# Side-chain replacements in a nanobody against a thioesterase domain-containing protein

The target is a thioesterase domain-containing protein from Pseudomonadota.

Target sequence: MTDQNLAAAFNDMNAPFAKMIGVKMTLVTKERLEAELLVTPDHCTVPATMHGGAMMAFADNMGGCGAFLNMPEGMMTTTVESKTNFLRPVPVGQKAFAVTEPVHIGKSLQVWKTEIRREDGKVAAIVTQTQMILAMRG

Starting nanobody (both chains are numbered sequentially): EVQLVESGGGLVQAGESLRLSCAASGSLSEILFMGWYRQPPGKQREGVAAIVFDDQKRYAESVKGRFAISKANAKNTVYLQMNSLRPEDTAVYYCKVITSEGEYWGQGTQVTVSS

Computed backbone of the complex, before any changes:
Amino acid sequence: MTDQNLAAAFNDMNAPFAKMIGVKMTLVTKERLEAELLVTPDHCTVPATMHGGAMMAFADNMGGCGAFLNMPEGMMTTTVESKTNFLRPVPVGQKAFAVTEPVHIGKSLQVWKTEIRREDGKVAAIVTQTQMILAMRG
Amino acid sequence: EVQLVESGGGLVQAGESLRLSCAASGSLSEILFMGWYRQPPGKQREGVAAIVFDDQKRYAESVKGRFAISKANAKNTVYLQMNSLRPEDTAVYYCKVITSEGEYWGQGTQVTVSS
């Protein structure tokens, strides 16, 4: 319940891009985030399946949120590297589901893994992101 | 039992500032979220600013750069500094706290910004 309540509160203040593409957080903890995204025609490539770039954008939001929630006080994060393996299509009209967990949380770098799954439970993409931890300007 | 008391609302002119306070009292377990929501006249309640996991600040895009959230942990109090106020910031502002055991809302405080 509390984890679901935090997800709802998180969605109330989504970043503009996450809101635009329709990311809906469903679980928010420091060690695990979950979200869903309804695939609309605007997310799709020509054959009516989720564009690889939309999958990348979805996962980028997830890893960024994980890093945000685990960064030291007075610091900020920025993405240094993101690698995606595209495994299966997600058809238009279906939900894509993301599960995001840390691989490494260090003082200078964090590594986050996101798996995007289809409604049938099969993996559509695997994403690994490296976030650099930087001092906040000013 | 947890109680939230908001204060600091009022009537101000556009361009002025206000500071809202929300003091949490009672049987507090681990605080996971302290934040502010607002309900403008005739509109749905919307998120404004929050502190998540004691130190991670989030803001609605419409208030970034103008509003600042902060807290005083010793008093379980969260503040919202509202600068450069605009008539569209007019709303009832509500405090929300989420603990490991539940979520709690304040009764709200009115902020009115006249041109």

All structures and binding effects are computed predictions, not measurements.

## 1. Lys57Leu and Ser100Asp

Binder Lys57 (CDR2) grazes target Phe68, and Ser100 (CDR3) makes a backbone hydrogen bond to target Thr2. The double variant is predicted to be a far weaker binder than the starting design. It has no reliable placement on the target, and the two replacements cannot be judged separately.

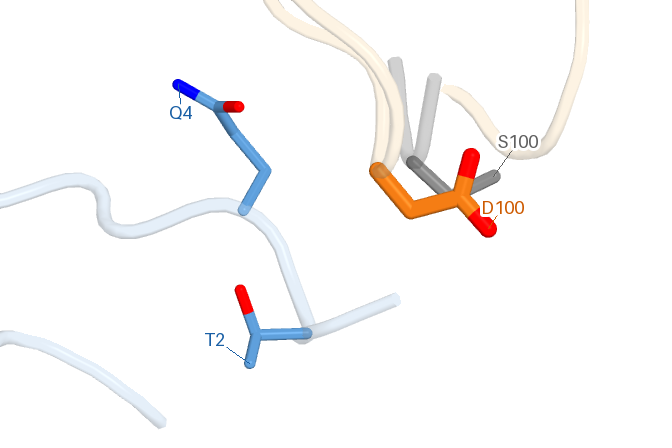
Ser100Asp near target Thr2 and Gln4, with the old side chain gray, the new one orange and target residues blue. Throughout, dashed lines are the polar contacts of just the one model drawn; the text counts only contacts that most of the models share.

## 2. Ala50Glu

Binder Ala50 (CDR2) rests against target Met13. Ala50Glu reduces predicted binding, and the docking becomes uncertain. A larger, charged side chain probably sits poorly beside the nonpolar methionine.

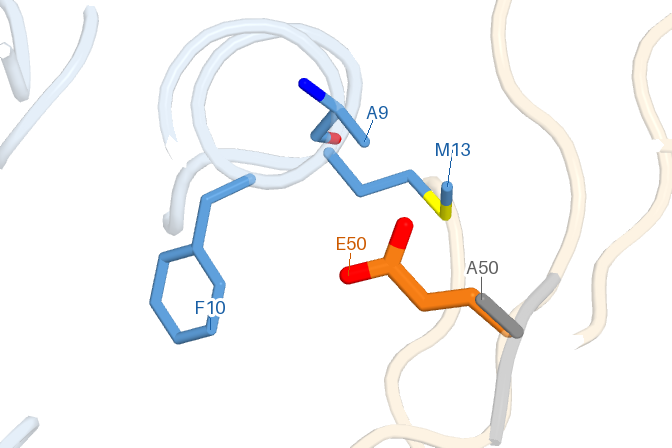
Ala50Glu laid onto the earlier pose, with target Ala9, Phe10 and Met13.

## 3. Phe53Glu

Binder Phe53 (CDR2) lies against target Leu6, Val28, Thr29, Lys30 and Leu69. In the Phe53Glu variant, the modelled association is far weaker than in the starting design, with no dependable pose. Glutamate could in principle pair with Lys30, but it likely cannot replace the ring's broad hydrophobic contact.

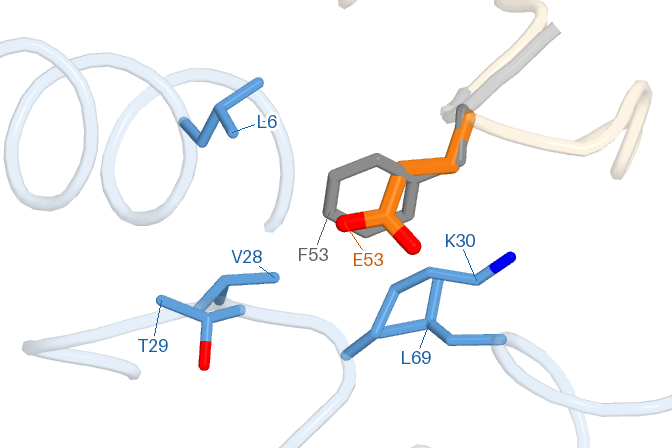
Phe53Glu laid onto the earlier pose, with target Leu6, Val28, Thr29, Lys30 and Leu69.

## 4. Arg58Phe and Thr99Gln

Binder Arg58 (CDR2) contacts target Phe10, Met13 and Phe68 and hydrogen-bonds to the Met13 backbone, while Thr99 (CDR3) brushes target Thr2. With Arg58Phe and Thr99Gln, the complex is predicted to weaken greatly. No clear binding mode emerges. A rigid ring may fit badly at position 58, although Gln99 could also be responsible.

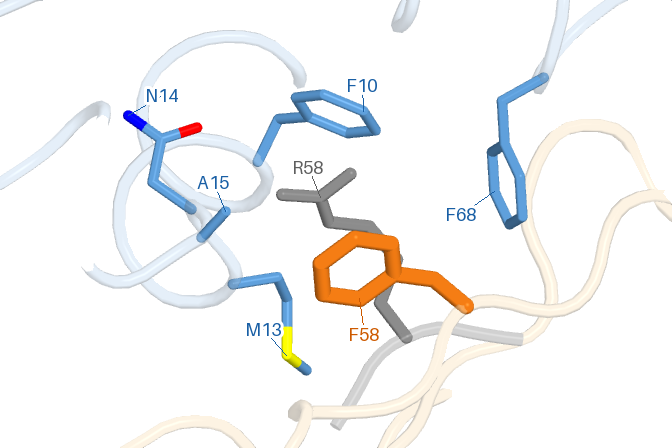
Arg58Phe with target Phe10, Met13, Asn14, Ala15 and Phe68.

## 5. Gln56Ser

Binder Gln56 (CDR2) touches target Phe68 and Leu69 and hydrogen-bonds to the backbone of target Met71. Comparing Gln56Ser with the starting design, the predicted advantage goes to the latter by a wide margin. The variant's pose is unresolved. Serine is probably too short to maintain both the packing and the hydrogen bond.

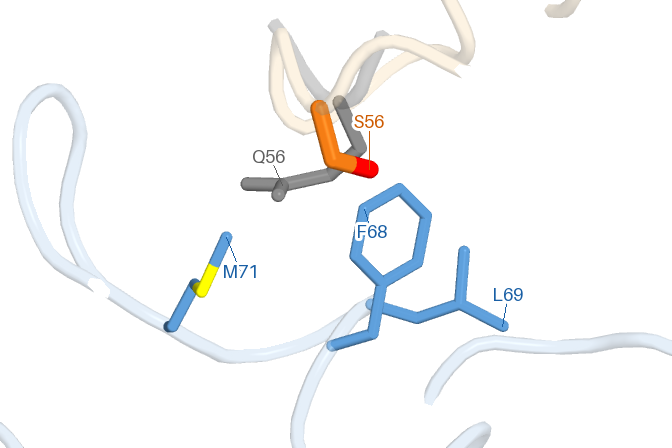
Gln56Ser laid onto the earlier pose, with target Phe68, Leu69 and Met71.

## 6. Ser100Tyr

Binder Ser100 hydrogen-bonds to target Thr2 through its backbone. For the Ser100Tyr variant, the interface is predicted to bind far worse, and the nanobody cannot be placed with confidence. Tyrosine retains the same backbone atoms, so its bulk beside the target's N-terminus is the likelier problem.

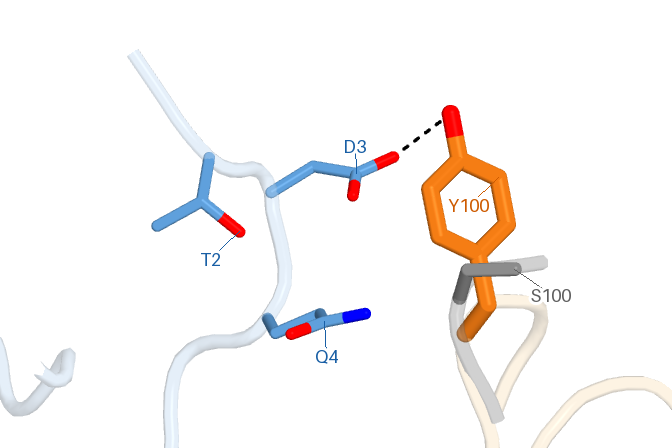
Ser100Tyr with target Thr2, Asp3 and Gln4.

## 7. Phe33Asn

Binder Phe33 (CDR1) sits against Leu6 and Ala9 on a target helix. The Phe33Asn variant is a far weaker predicted binder than the starting design and lacks a trustworthy pose. A small polar amide presumably covers this nonpolar helix face poorly.

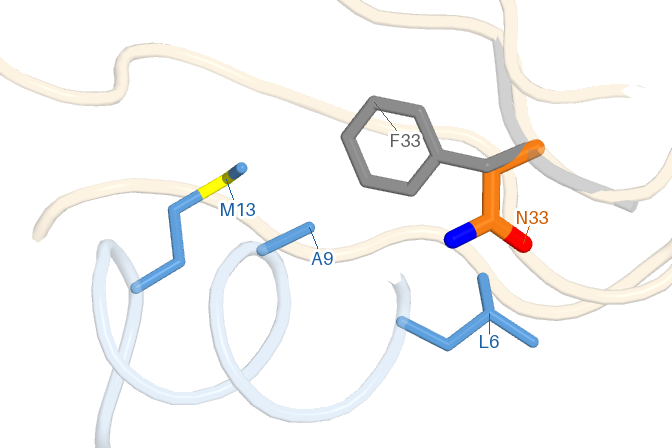
Phe33Asn laid onto the earlier pose, with target Leu6, Ala9 and Met13.

## 8. Ala50Val

Binder Ala50 meets target Met13 with only a methyl group. Ala50Val sharply reduces computed binding and leaves the docking in doubt. Since both charged glutamate and nonpolar valine fare worse than alanine, space appears to be limited here.

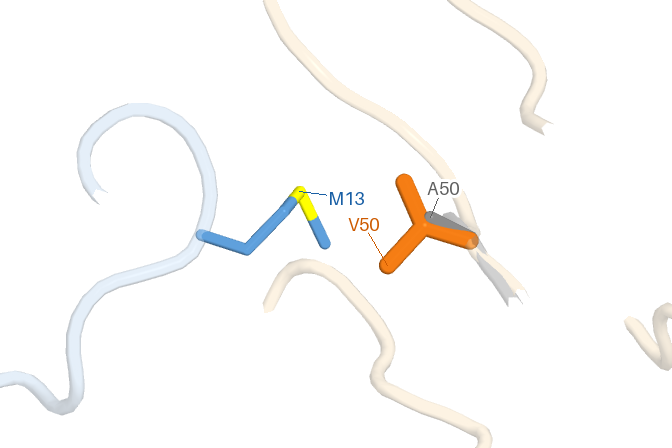
Ala50Val beside target Met13.

## 9. Asp55Thr

Binder Asp55 (CDR2) has no persistent contact with the target. In the Asp55Thr variant, predicted binding is stronger than in the starting design, making it the best design so far. Thr55 now touches target Glu73, and removing a negative charge near that glutamate plausibly relieves repulsion. Elsewhere, binder Ile98 trades target Asn5 for Gln4, Phe33 loses target Leu6, and Ser100 loses its hydrogen bond to target Thr2.

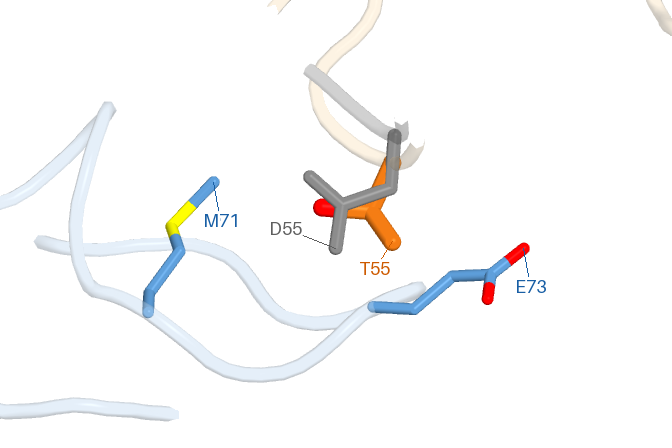
Asp55Thr with target Met71 and Glu73.

## 10. Glu101Asp and Gly102Asp

Binder Glu101 and Gly102 (CDR3) both skim target Gln4. With Glu101Asp and Gly102Asp, the predicted complex holds about as well as before, and the pair is not kept. Asp101 gains a backbone hydrogen bond to Gln4, while Asp102 remains marginal. A bond at this probably exposed edge may add little, since water offers similar partners.

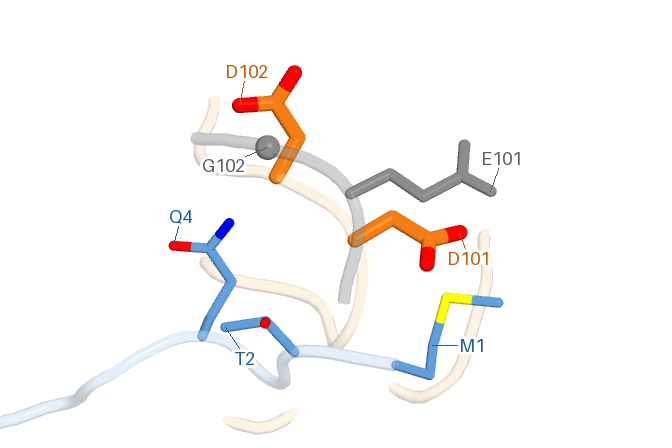
Glu101Asp and Gly102Asp with target Met1, Thr2 and Gln4.

## 11. Ser100Thr

Binder Ser100 now makes only glancing contact with target Thr2, Asp3 and Gln4. Ser100Thr against the best design so far is roughly a tie in predicted binding, so serine stays. Threonine makes the same faint contacts, suggesting that a small hydroxyl side chain is tolerated where the much larger tyrosine is not.

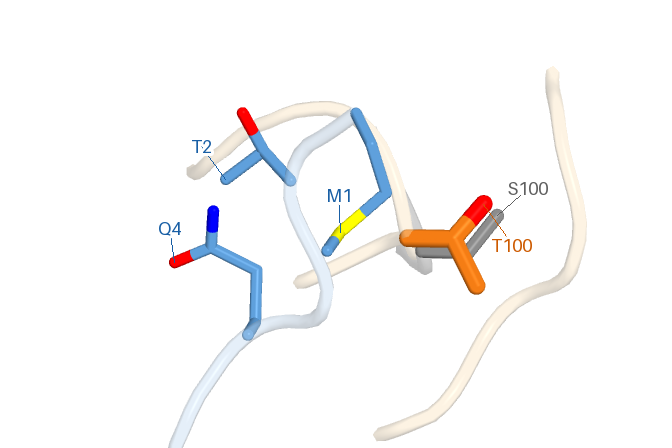
Ser100Thr with target Met1, Thr2 and Gln4.

## 12. Phe33Trp

Binder Phe33 at this stage rests only on target Ala9. For the Phe33Trp variant, the interface is predicted to bind better, and it becomes the best design so far. Trp33 spans target Leu6, Ala9 and Met13, while binder Ala50 loses its contact with Met13. The larger ring system likely buries more of the helix face, consistent with the opposite result for asparagine.

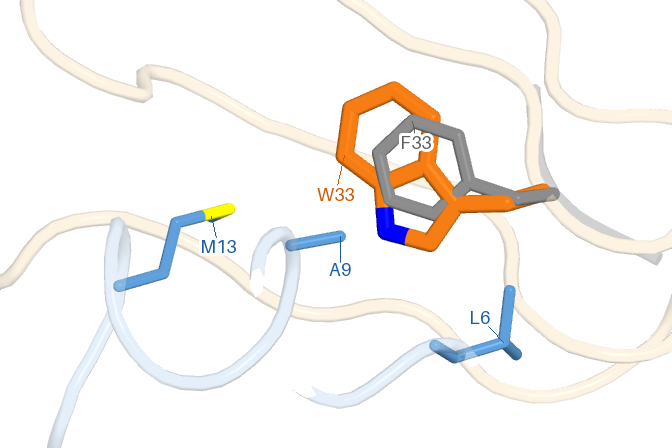
Phe33Trp with target Leu6, Ala9 and Met13.

## 13. Phe53Tyr and Ile98Phe

Binder Phe53 contacts target Leu6, Thr29, Lys30 and Leu69, and Ile98 (CDR3) contacts target Gln4 and Leu6. The double variant is predicted to be a weaker binder than the best design so far. Tyr53 loses Thr29, Phe98 exchanges Gln4 for target Ala9, and binder Val52 moves from target Phe10 to Phe68. Either enlargement could disturb the fit around Leu6.

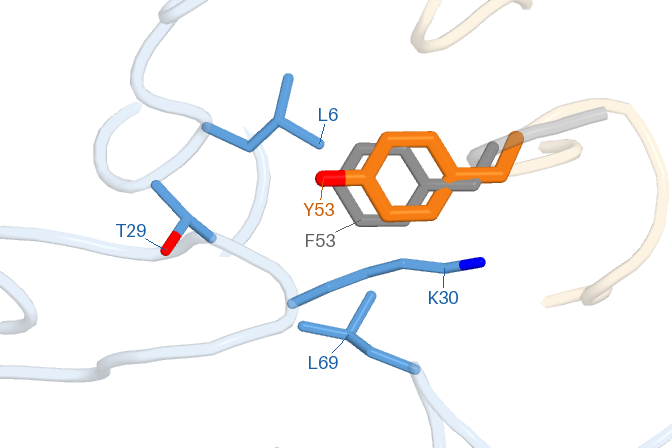
Phe53Tyr with target Leu6, Thr29, Lys30 and Leu69.

## 14. Ile98Met

Binder Ile98 lies against target Gln4 and Leu6. Ile98Met lowers predicted binding. Met98 touches target Asn5 and Leu6, and binder Val52 loses target Phe10. Target Thr2 gains a contact with binder Leu32 and backbone hydrogen bonds with binder Thr99 and Ser100, so the contacts alone do not explain the decline. Branched isoleucine may hold its place better than flexible methionine.

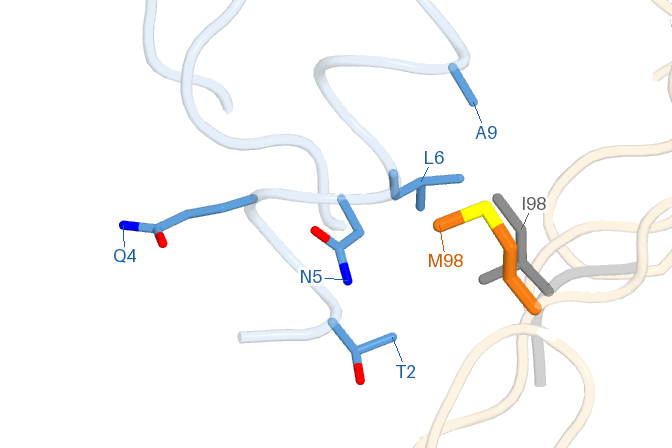
Ile98Met with target Thr2, Gln4, Asn5, Leu6 and Ala9.

## 15. Arg58Leu and Glu101Asp

Binder Arg58 touches target Phe10 and Phe68 and hydrogen-bonds to the target Met13 backbone, while Glu101 has no lasting contact. In the Arg58Leu and Glu101Asp variant, modelled binding is stronger than in the best design so far, and both replacements are carried forward. Leu58 gives up the hydrogen bond but nestles among Phe10, Met13 and Phe68, and Asp101 only grazes target Gln4. Leucine may suit this hydrophobic cluster better than charged arginine or bulkier phenylalanine, although neither replacement is tested alone.

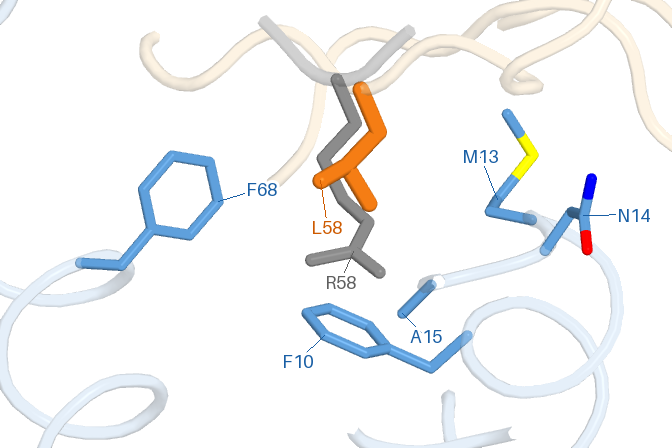
Arg58Leu with target Phe10, Met13, Asn14, Ala15 and Phe68.

## 16. Val52Ala

Binder Val52 (CDR2) contacts target Leu69. Owing to Val52Ala, the predicted complex weakens. Ala52 touches target Phe10 instead, binder Tyr37 loses its hydrogen bond to target Asp12, and binder Gln56 no longer leans on target Met71. Removing two methyl groups may leave a gap that lets the interface shift.

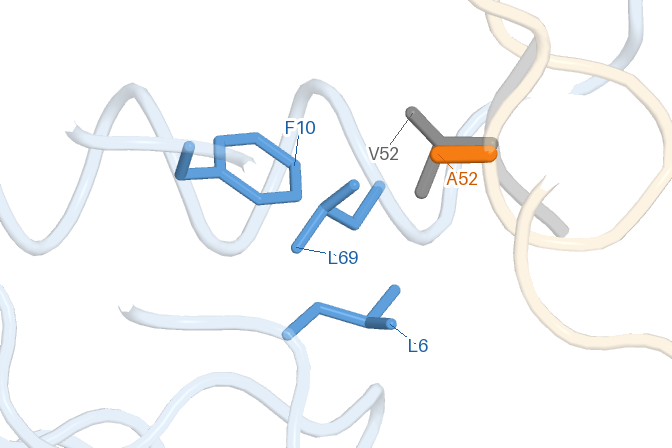
Val52Ala with target Leu6, Phe10 and Leu69.

## 17. Thr99Ser

Binder Thr99 makes slight contact with target Gln4. Thr99Ser and the best design so far are about level in computed binding, and threonine is retained. Ser99 is equally peripheral, so the missing methyl group probably contributes little.

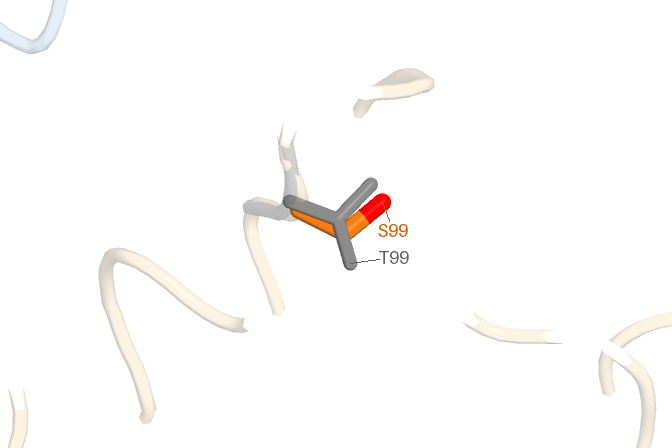
Thr99Ser, with no target residue close enough to be drawn.

## 18. Ile98Lys

Binder Ile98 again sits against target Gln4 and Leu6. For the Ile98Lys variant, the interface is expected to bind far worse than in the best design so far. Lys98 forms a salt bridge with target Asp3 but leaves Leu6. Binder Leu32 moves from Leu6 to Gln4, and Leu58 gains target Ala9, while Val52 loses target Leu69 and Phe53 loses target Thr29. The ion pair apparently cannot repay the lost hydrophobic packing.

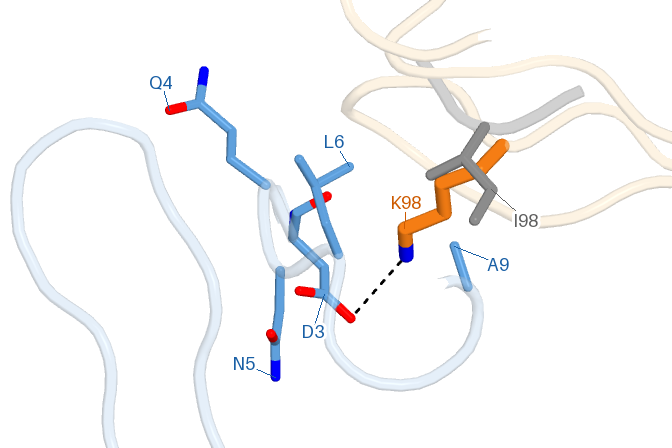
Ile98Lys with target Asp3, Gln4, Asn5, Leu6 and Ala9.

## Final design and the target's preferences

The best design overall is variant 15, carrying Phe33Trp, Asp55Thr, Arg58Leu and Glu101Asp. It is predicted to bind far better than the starting nanobody, with moderate confidence in the modelled interface.

Final sequence: EVQLVESGGGLVQAGESLRLSCAASGSLSEILWMGWYRQPPGKQREGVAAIVFDTQKLYAESVKGRFAISKANAKNTVYLQMNSLRPEDTAVYYCKVITSDGEYWGQGTQVTVSS

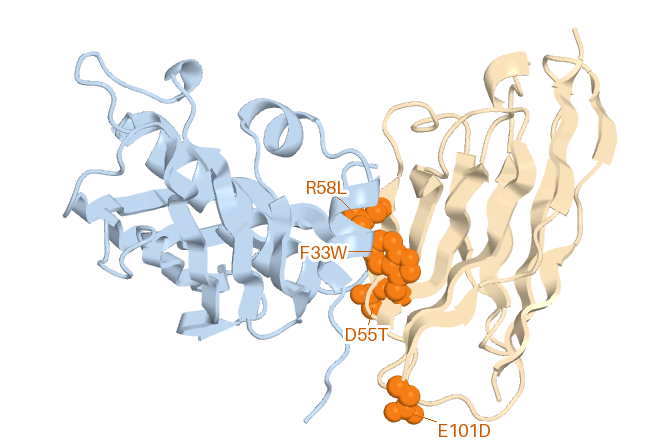
The final complex, with the target pale blue, the binder pale orange and side chains that differ from the start as orange spheres.

The predictions favor close hydrophobic coverage of target Leu6, Ala9, Phe10, Met13, Phe68 and Leu69. On the binder, this means a large aromatic at position 33, phenylalanine at 53 and branched aliphatic residues at 52 and 98. Leucine at 58 also appears suitable, though it is tested only alongside Asp101.

Around this core, the predictions favor a small residue at binder position 50, a glutamine at 56 long enough to reach the target Met71 backbone, and uncharged threonine at 55 beside target Glu73. Binder Leu32 on target Leu6, Tyr37 bonded to target Asp12 and Glu61 against target Pro16 complete the interface but are never varied.

The predictions disfavor charges at binder positions 50, 53 and 98, added bulk at 50 and 100, and shorter side chains at 33, 52 and 56. Conservative changes at binder positions 99 to 102 make little predicted difference, and new polar bonds to the target's N-terminus are not enough in these variants to improve predicted binding.